Engineer: The target is a Sphingomonadaceae protein, annotated as a transcriptional regulator with an AbiEi antitoxin N-terminal domain: MPCGGFLPLTAQRLAAALVQNPLGDEVRHVQTKLLPQDLGVIEQTTPEGFALRTSTAERAALELLHLAPKIFGLVEAGLIMESMTLIRPKLMQSLLEQCASIKARRLFLYLAERADLPVIRHLDLDRIDLGVGDRSLVPNGRYVAKYQLLLPKELVDPG

The starting design is a 65-residue minibinder: MSRPERALRRVIERRLEEARAKIRKIERALERRDPDGNDEERRRLLAGYRYKEEVYEEILEELDA

Predicted starting complex, target first:
Amino acid sequence: MPCGGFLPLTAQRLAAALVQNPLGDEVRHVQTKLLPQDLGVIEQTTPEGFALRTSTAERAALELLHLAPKIFGLVEAGLIMESMTLIRPKLMQSLLEQCASIKARRLFLYLAERADLPVIRHLDLDRIDLGVGDRSLVPNGRYVAKYQLLLPKELVDPG
Amino acid sequence: MSRPERALRRVIERRLEEARAKIRKIERALERRDPDGNDEERRRLLAGYRYKEEVYEEILEELDA
Repeated sequence: MPCGGFLPLTAQRLAAALVQNPLGDEVRHVQTKLLPQDLGVIEQTTPEGFALRTSTAERAALELLHLAPKIFGLVEAGLIMESMTLIRPKLMQSLLEQCASIKARRLFLYLAERADLPVIRHLDLDRIDLGVGDRSLVPNGRYVAKYQLLLPKELVDPG
Repeated sequence: MSRPERALRRVIERRLEEARAKIRKIERALERRDPDGNDEERRRLLAGYRYKEEVYEEILEELDA
């Protein structure tokens, strides 16, 4: 098991729950604009017998990172990402290519690379638009040149 | 438990309390039989929040093990 993390299925479920908003015209509307409506979505039947649409691990990762740092902490997101070892490369590639958020794309790639997730070796980075310009996500952060991000030192310095 | 893990645990605890509050509000609305309400929509919303509650409770148990 990856050190310092959850079981992979637990991390997947946590990310999906964190991004799930049952009331969510506001958040669901944002998530619809963030990513294609049906890509990385599954339907589950709850114990009460209702159909519930939830995000797969691949979609939930981008949705969660889109919420950072304002709504969800970056260090906590990094911890969840460390256990995301079951991400499917073809689905992840499609989501990365179609995600509207440059920030979320850069964060995913950096954090997956930092955690040495298996998926990173199967992505075609040349097909993923990383945009231009630095993105500062925290004051007084550490600069990550490859992805033009300023991040908390906990996510850049060796642990 | 590391400092980042403690912070994540607190985030999950807060999210669990938020889900429980939504559940209580919806359950009260269902018990009142609100004539202007859509009970089928309320039950669908309730199922969504119970899903979140279940996931958060299981993860907190795992962190405490």

Where do they meet?

Analyst: The structures and binding effects here all come from prediction, not measurement. The binder's first helix lays P4, L8, V11 and I12 on a largely hydrophobic target patch that includes F6, L14, F72, V75, L79 and I80. Its second helix runs from target F50, past A17 and R13, to T10. Each step modifies the parent, meaning the best design so far.

Engineer: Do R43K and K52Q together make it a weaker binder?

Analyst: No, a stronger one in the prediction, so this becomes the parent. On the second helix, K43 still rests on target F50. Q52 keeps the lysine's hydrogen bonds to the backbone of target A17 and Q20, while its packing moves from P22 to A17. Neither substitution can be credited alone.

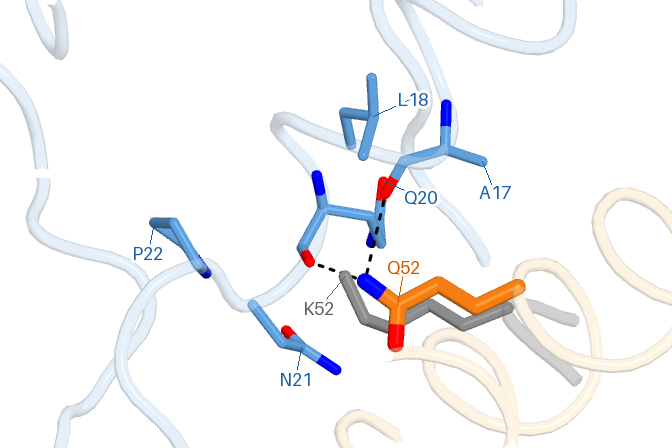
K52Q beside target A17, Q20 and P22, with the old side chain gray, the new one orange and the target blue. Dashes in these pictures mark polar contacts in a single prediction; only those that persist from model to model count as bonds in the text.

Engineer: Is binding lost with Y51I?

Analyst: Yes, predicted binding declines. The tyrosine, on the second helix, spans target A16, A17, L52 and T54, whereas isoleucine meets only T46. The broad ring probably covers this surface better than a short, branched chain.

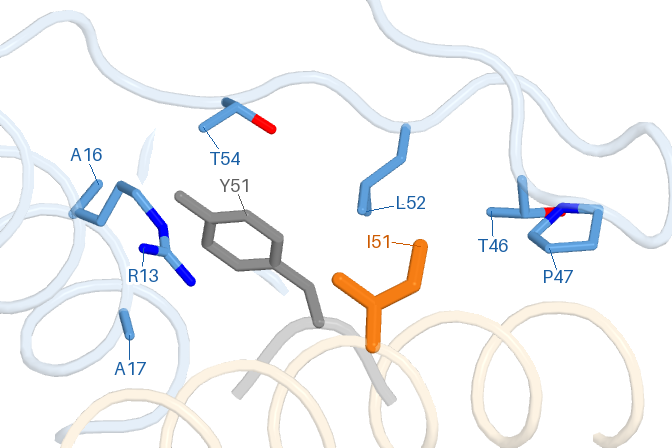
Y51I among target A16, A17, T46, L52 and T54.

Engineer: Is Y51I combined with R9A harmful or helpful to the complex?

Analyst: Harmful, as modelled. Binder position 9 has no lasting target contact either way, and I51 only grazes target T46 and L52. Removing the ring is again the likely cause.

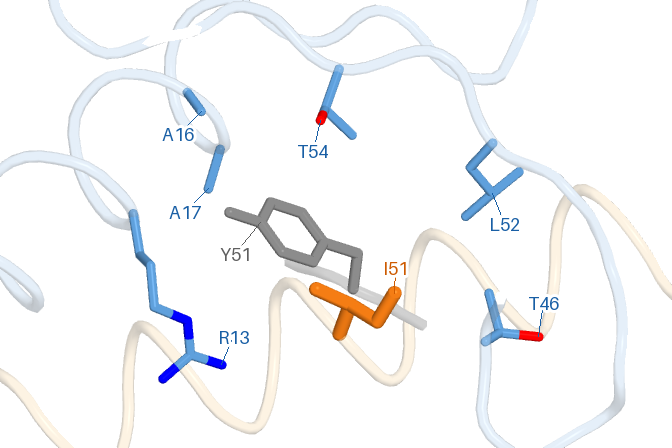
Y51I near target A17, T46 and L52.

Engineer: Do K25R and Y51N weaken the binder?

Analyst: Yes, it is predicted to be much weaker. Binder position 25 stays off the interface, and N51 retains only target L52. A small polar amide seems a poor match for this mostly nonpolar patch, though its effect isn't isolated.

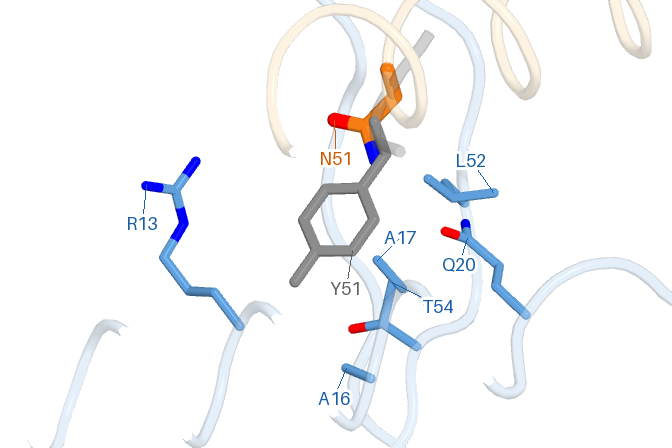
Y51N facing target A16, A17, L52 and T54.

Engineer: Is binding lost with R15Y and Y56F?

Analyst: No, computed binding is preserved, and the parent stays. On the first helix, R15 only brushes the target, while Y15 lies against target L18 and L23. On the second, F56 still covers target L14, A17 and L18, but lacks the hydroxyl that bonds to the A17 backbone. That bond may be dispensable, or the substitutions may offset each other.

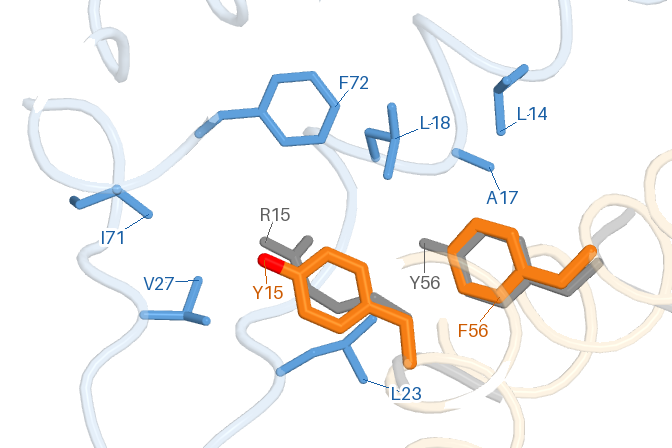
R15Y and Y56F with target L14, A17, L18 and L23.

Engineer: Are E41L and E62F harmful or helpful?

Analyst: Harmful, by the prediction. Binder position 41 makes no stable contact before or after. E62, near the end of the second helix, hydrogen-bonds to target T10, and phenylalanine finds no partner there. The lost bond is a plausible cause, although both substitutions trade a charge for an unused hydrophobic group.

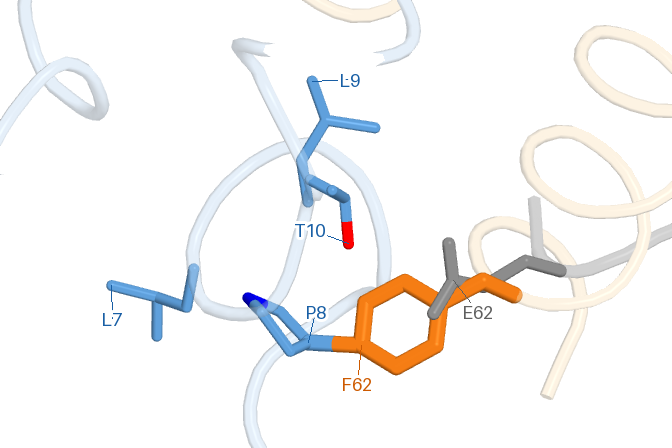
E62F near target L7 and T10.

Engineer: Does I59A make this a weaker binder?

Analyst: No, it is expected to be stronger, and it is carried forward. Isoleucine contacts target T10 and L14, while alanine sits against F6 and L14. The smaller side chain may let the second helix settle more comfortably. Elsewhere, binder R15 bonds to the backbone of target L18, and binder E40 and R44 reach target F50. Those contacts also appear with Y51I alone, however, so they can't explain the gain by themselves.

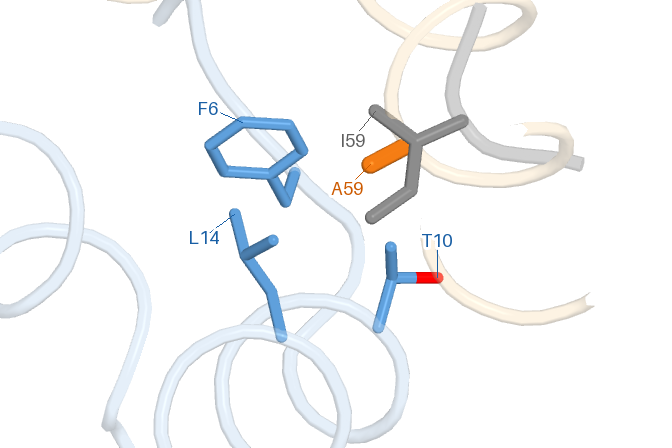
I59A against target F6, T10 and L14.

Engineer: Is binding lost with V55I?

Analyst: No, it holds about level in the model, so the parent keeps valine. Both side chains reach from the second helix to target R13 and A17. The extra carbon apparently fits without adding much, and binder A59 loses touch with target F6.

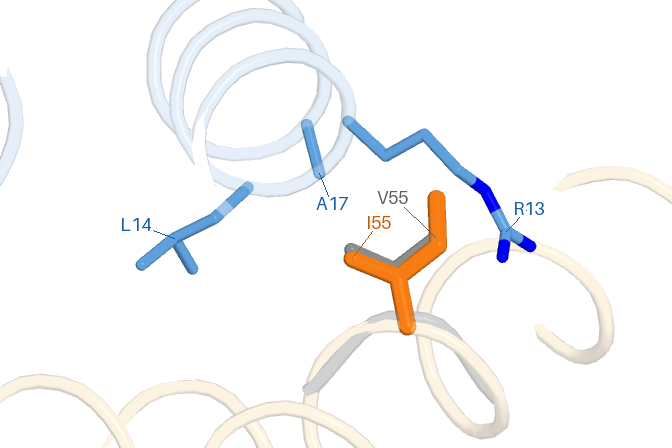
V55I beside target R13, L14 and A17.

Engineer: Do R44V and V55Y harm the complex or help it?

Analyst: They harm it severely in the prediction. In the parent, R44 leans on target F50 and V55 on target R13 and A17, but the variant can't be placed reliably. Tyrosine might crowd the target helix, or valine might fall short of F50. This step can't separate the two.

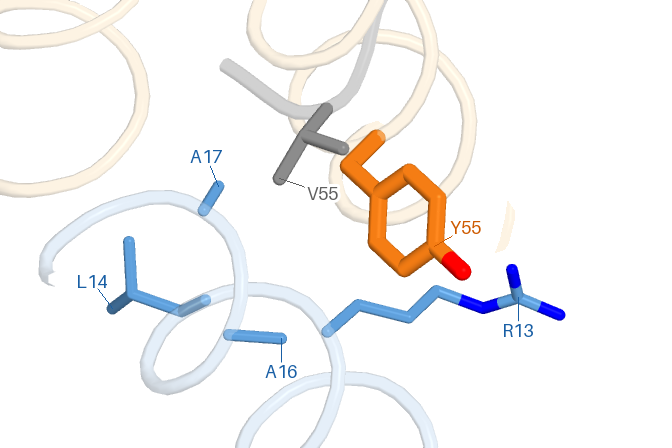
V55Y with target R13, L14, A16 and A17.

Engineer: Does E5Q weaken the binder?

Analyst: No, predicted binding is essentially unchanged, and the substitution isn't kept. E5, early in the first helix, skims target G4, G5 and L79, and glutamine skims only L79. Charge seems to matter little at this edge.

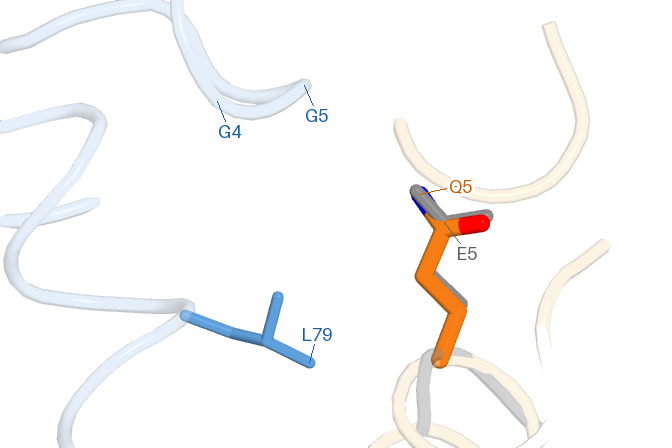
E5Q near target G4, G5 and L79.

Engineer: Is binding lost with V55Y alone?

Analyst: Yes, computed binding falls steeply, and no trustworthy arrangement emerges. Tyrosine therefore does damage even with binder R44 intact. Since valine and isoleucine both fit against target R13 and A17, the space is probably too tight for an aromatic ring.

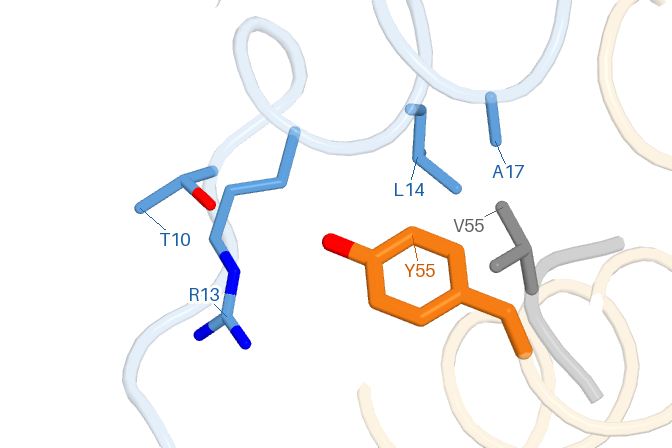
V55Y alongside target T10, R13, L14 and A17.

Engineer: Are L8K and R44I harmful or helpful?

Analyst: Very harmful, as modelled, leaving the binder's placement uncertain. The parent's L8 nestles among target F6, E76, L79 and I80. Burying a lysine there is likely costly, even with that glutamate nearby. Replacing binder R44 beside target F50 may also contribute.

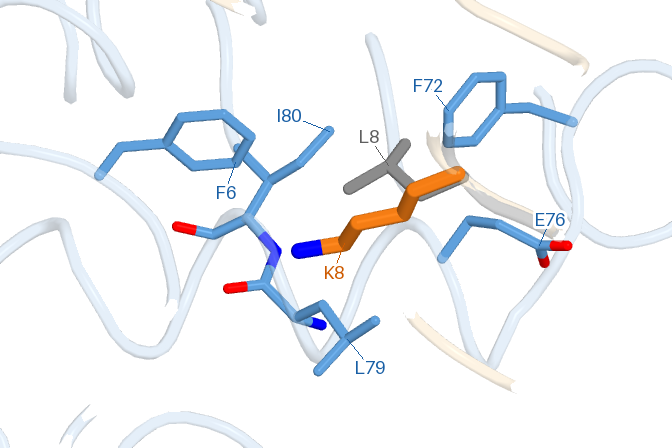
L8K, with the variant overlaid on the parent's pose, among target F6, E76, L79 and I80.

Engineer: Do Y49F and V55I make a weaker binder?

Analyst: No, expected binding is about the same, and the parent stands. On the second helix, Y49 contacts target P22 and L23, while F49 keeps only P22. I55 occupies the valine's place against target R13 and A17. The hydroxyl of binder Y49 appears to add little.

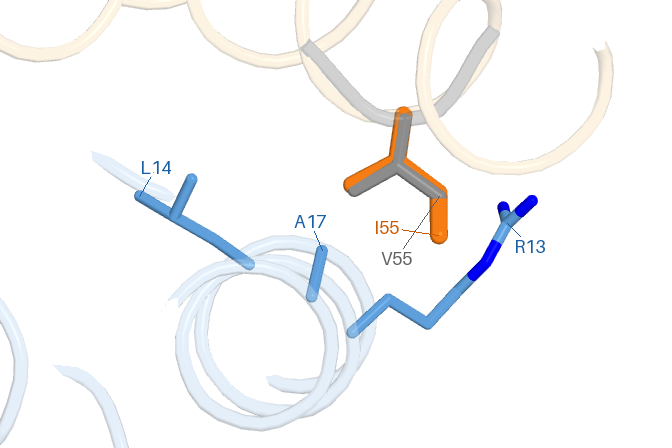
V55I facing target R13, L14 and A17.

Engineer: Is binding lost with R15I?

Analyst: Yes, predicted binding drops sharply. In this parent, arginine lies along target L18 and hydrogen-bonds to its backbone, whereas isoleucine hardly reaches it. Tyrosine is tolerated here in the earlier parent, alongside Y56F, so reach may matter more than charge.

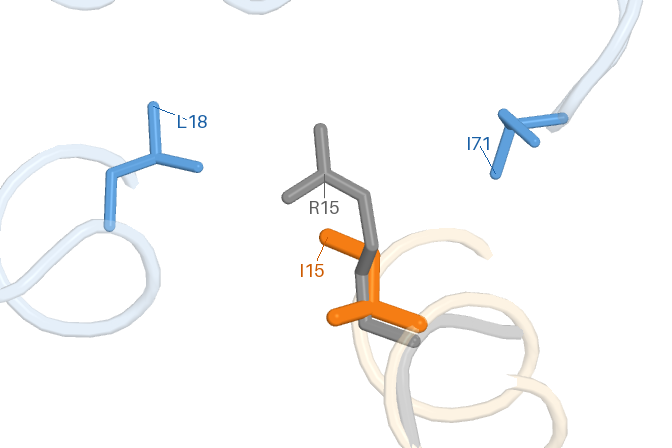
R15I near target L18 and I71, with the parent overlaid on the new pose.

Engineer: Is Y51I together with V55I harmful or helpful?

Analyst: Neither; it is roughly neutral in the model and isn't adopted. Y51 now hydrogen-bonds to target Q44 and rests on Q44 and L52, while I51 meets T46. I55 adds target L14 to the valine's contacts. That may compensate for the ring, or the ring may matter less in this parent than before I59A.

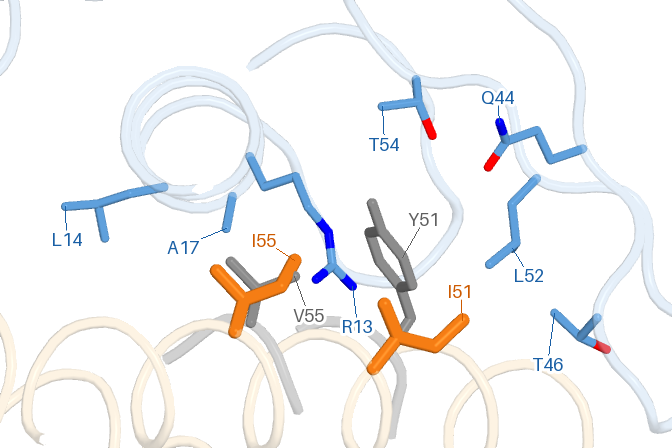
Y51I and V55I with target R13, L14, A17, Q44, T46 and L52.

Engineer: Does P4R weaken the binder?

Analyst: Yes, it is computed to be weaker. Proline, at the start of the first helix, sits on target V75 and L79. Arginine instead forms a salt bridge with target E82, and the binder shifts. Its L8 leaves target F6, and its R15 loses the bond to target L18. The new charge pair apparently doesn't repay those losses.

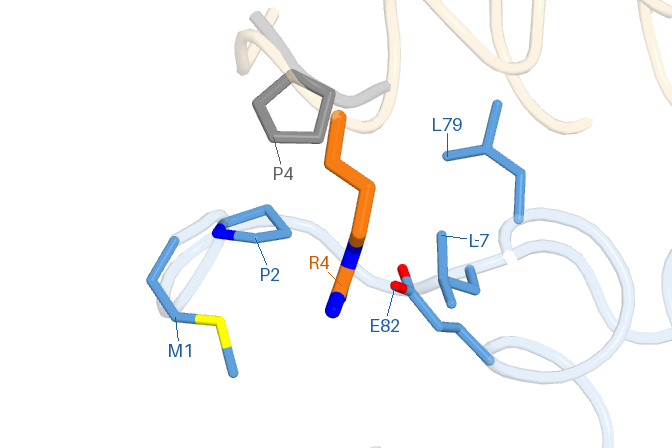
P4R near target L79 and E82, with the parent overlaid on the new pose.

Engineer: Is binding lost with A7G and Y56E?

Analyst: Yes, predicted binding declines greatly, with no dependable pose. Binder A7 only grazes target E76, but Y56 covers target L14, A17 and L18. Glutamate would bring charge to that hydrophobic surface, and glycine may loosen the first helix. Either could contribute.

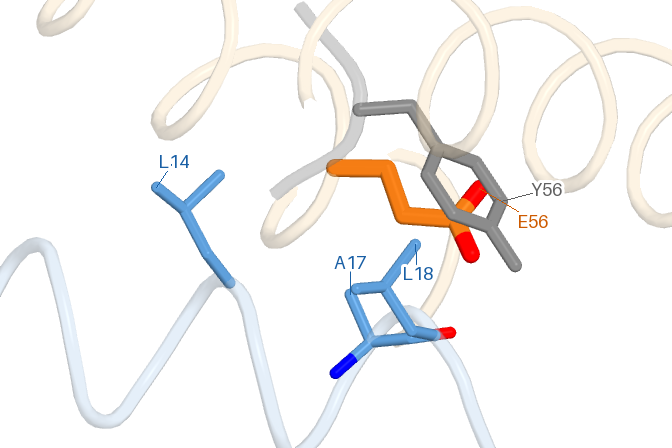
Y56E beside target L14, A17 and L18.

Engineer: Which design comes out best overall?

Analyst: The one carrying R43K, K52Q and I59A, which is predicted to bind far better than the start and has a confidently modelled interface: MSRPERALRRVIERRLEEARAKIRKIERALERRDPDGNDEERKRLLAGYRYQEEVYEEALEELDA

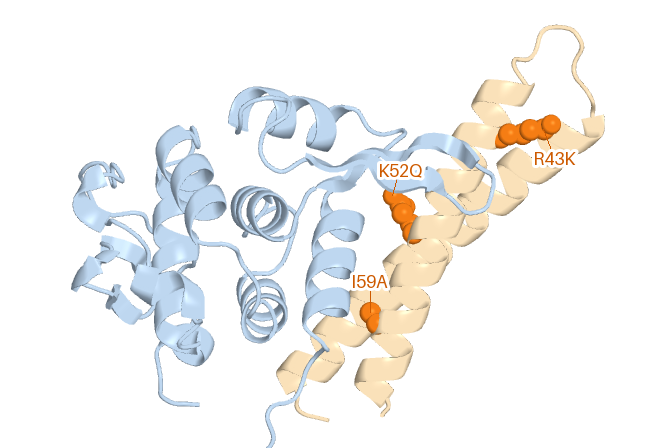
The whole final complex, with the target pale blue, the binder pale orange and the side chains from R43K, K52Q and I59A as orange spheres.

Engineer: What does this target want from a binder?

Analyst: The predictions favor a closely fitted hydrophobic core with polar contacts around it. On the binder's first helix, that means P4 and L8 on the patch around target L79, and a long side chain at 15 to reach target L18. On the second, they favor an aromatic ring at 56, valine or isoleucine at 55, and alanine over isoleucine at 59. Tyrosine is the safest choice at 51, though isoleucine is tolerated alongside I55 and A59. At the rim, they favor K43 and Q52 as a pair, and the best design retains E58 against target R13 and E62 against target T10.

They argue against tyrosine at binder position 55, isoleucine at 15 and arginine at 4. From paired substitutions, and so less certainly, they also discourage charge at 8 or 56, asparagine at 51 and phenylalanine at 62.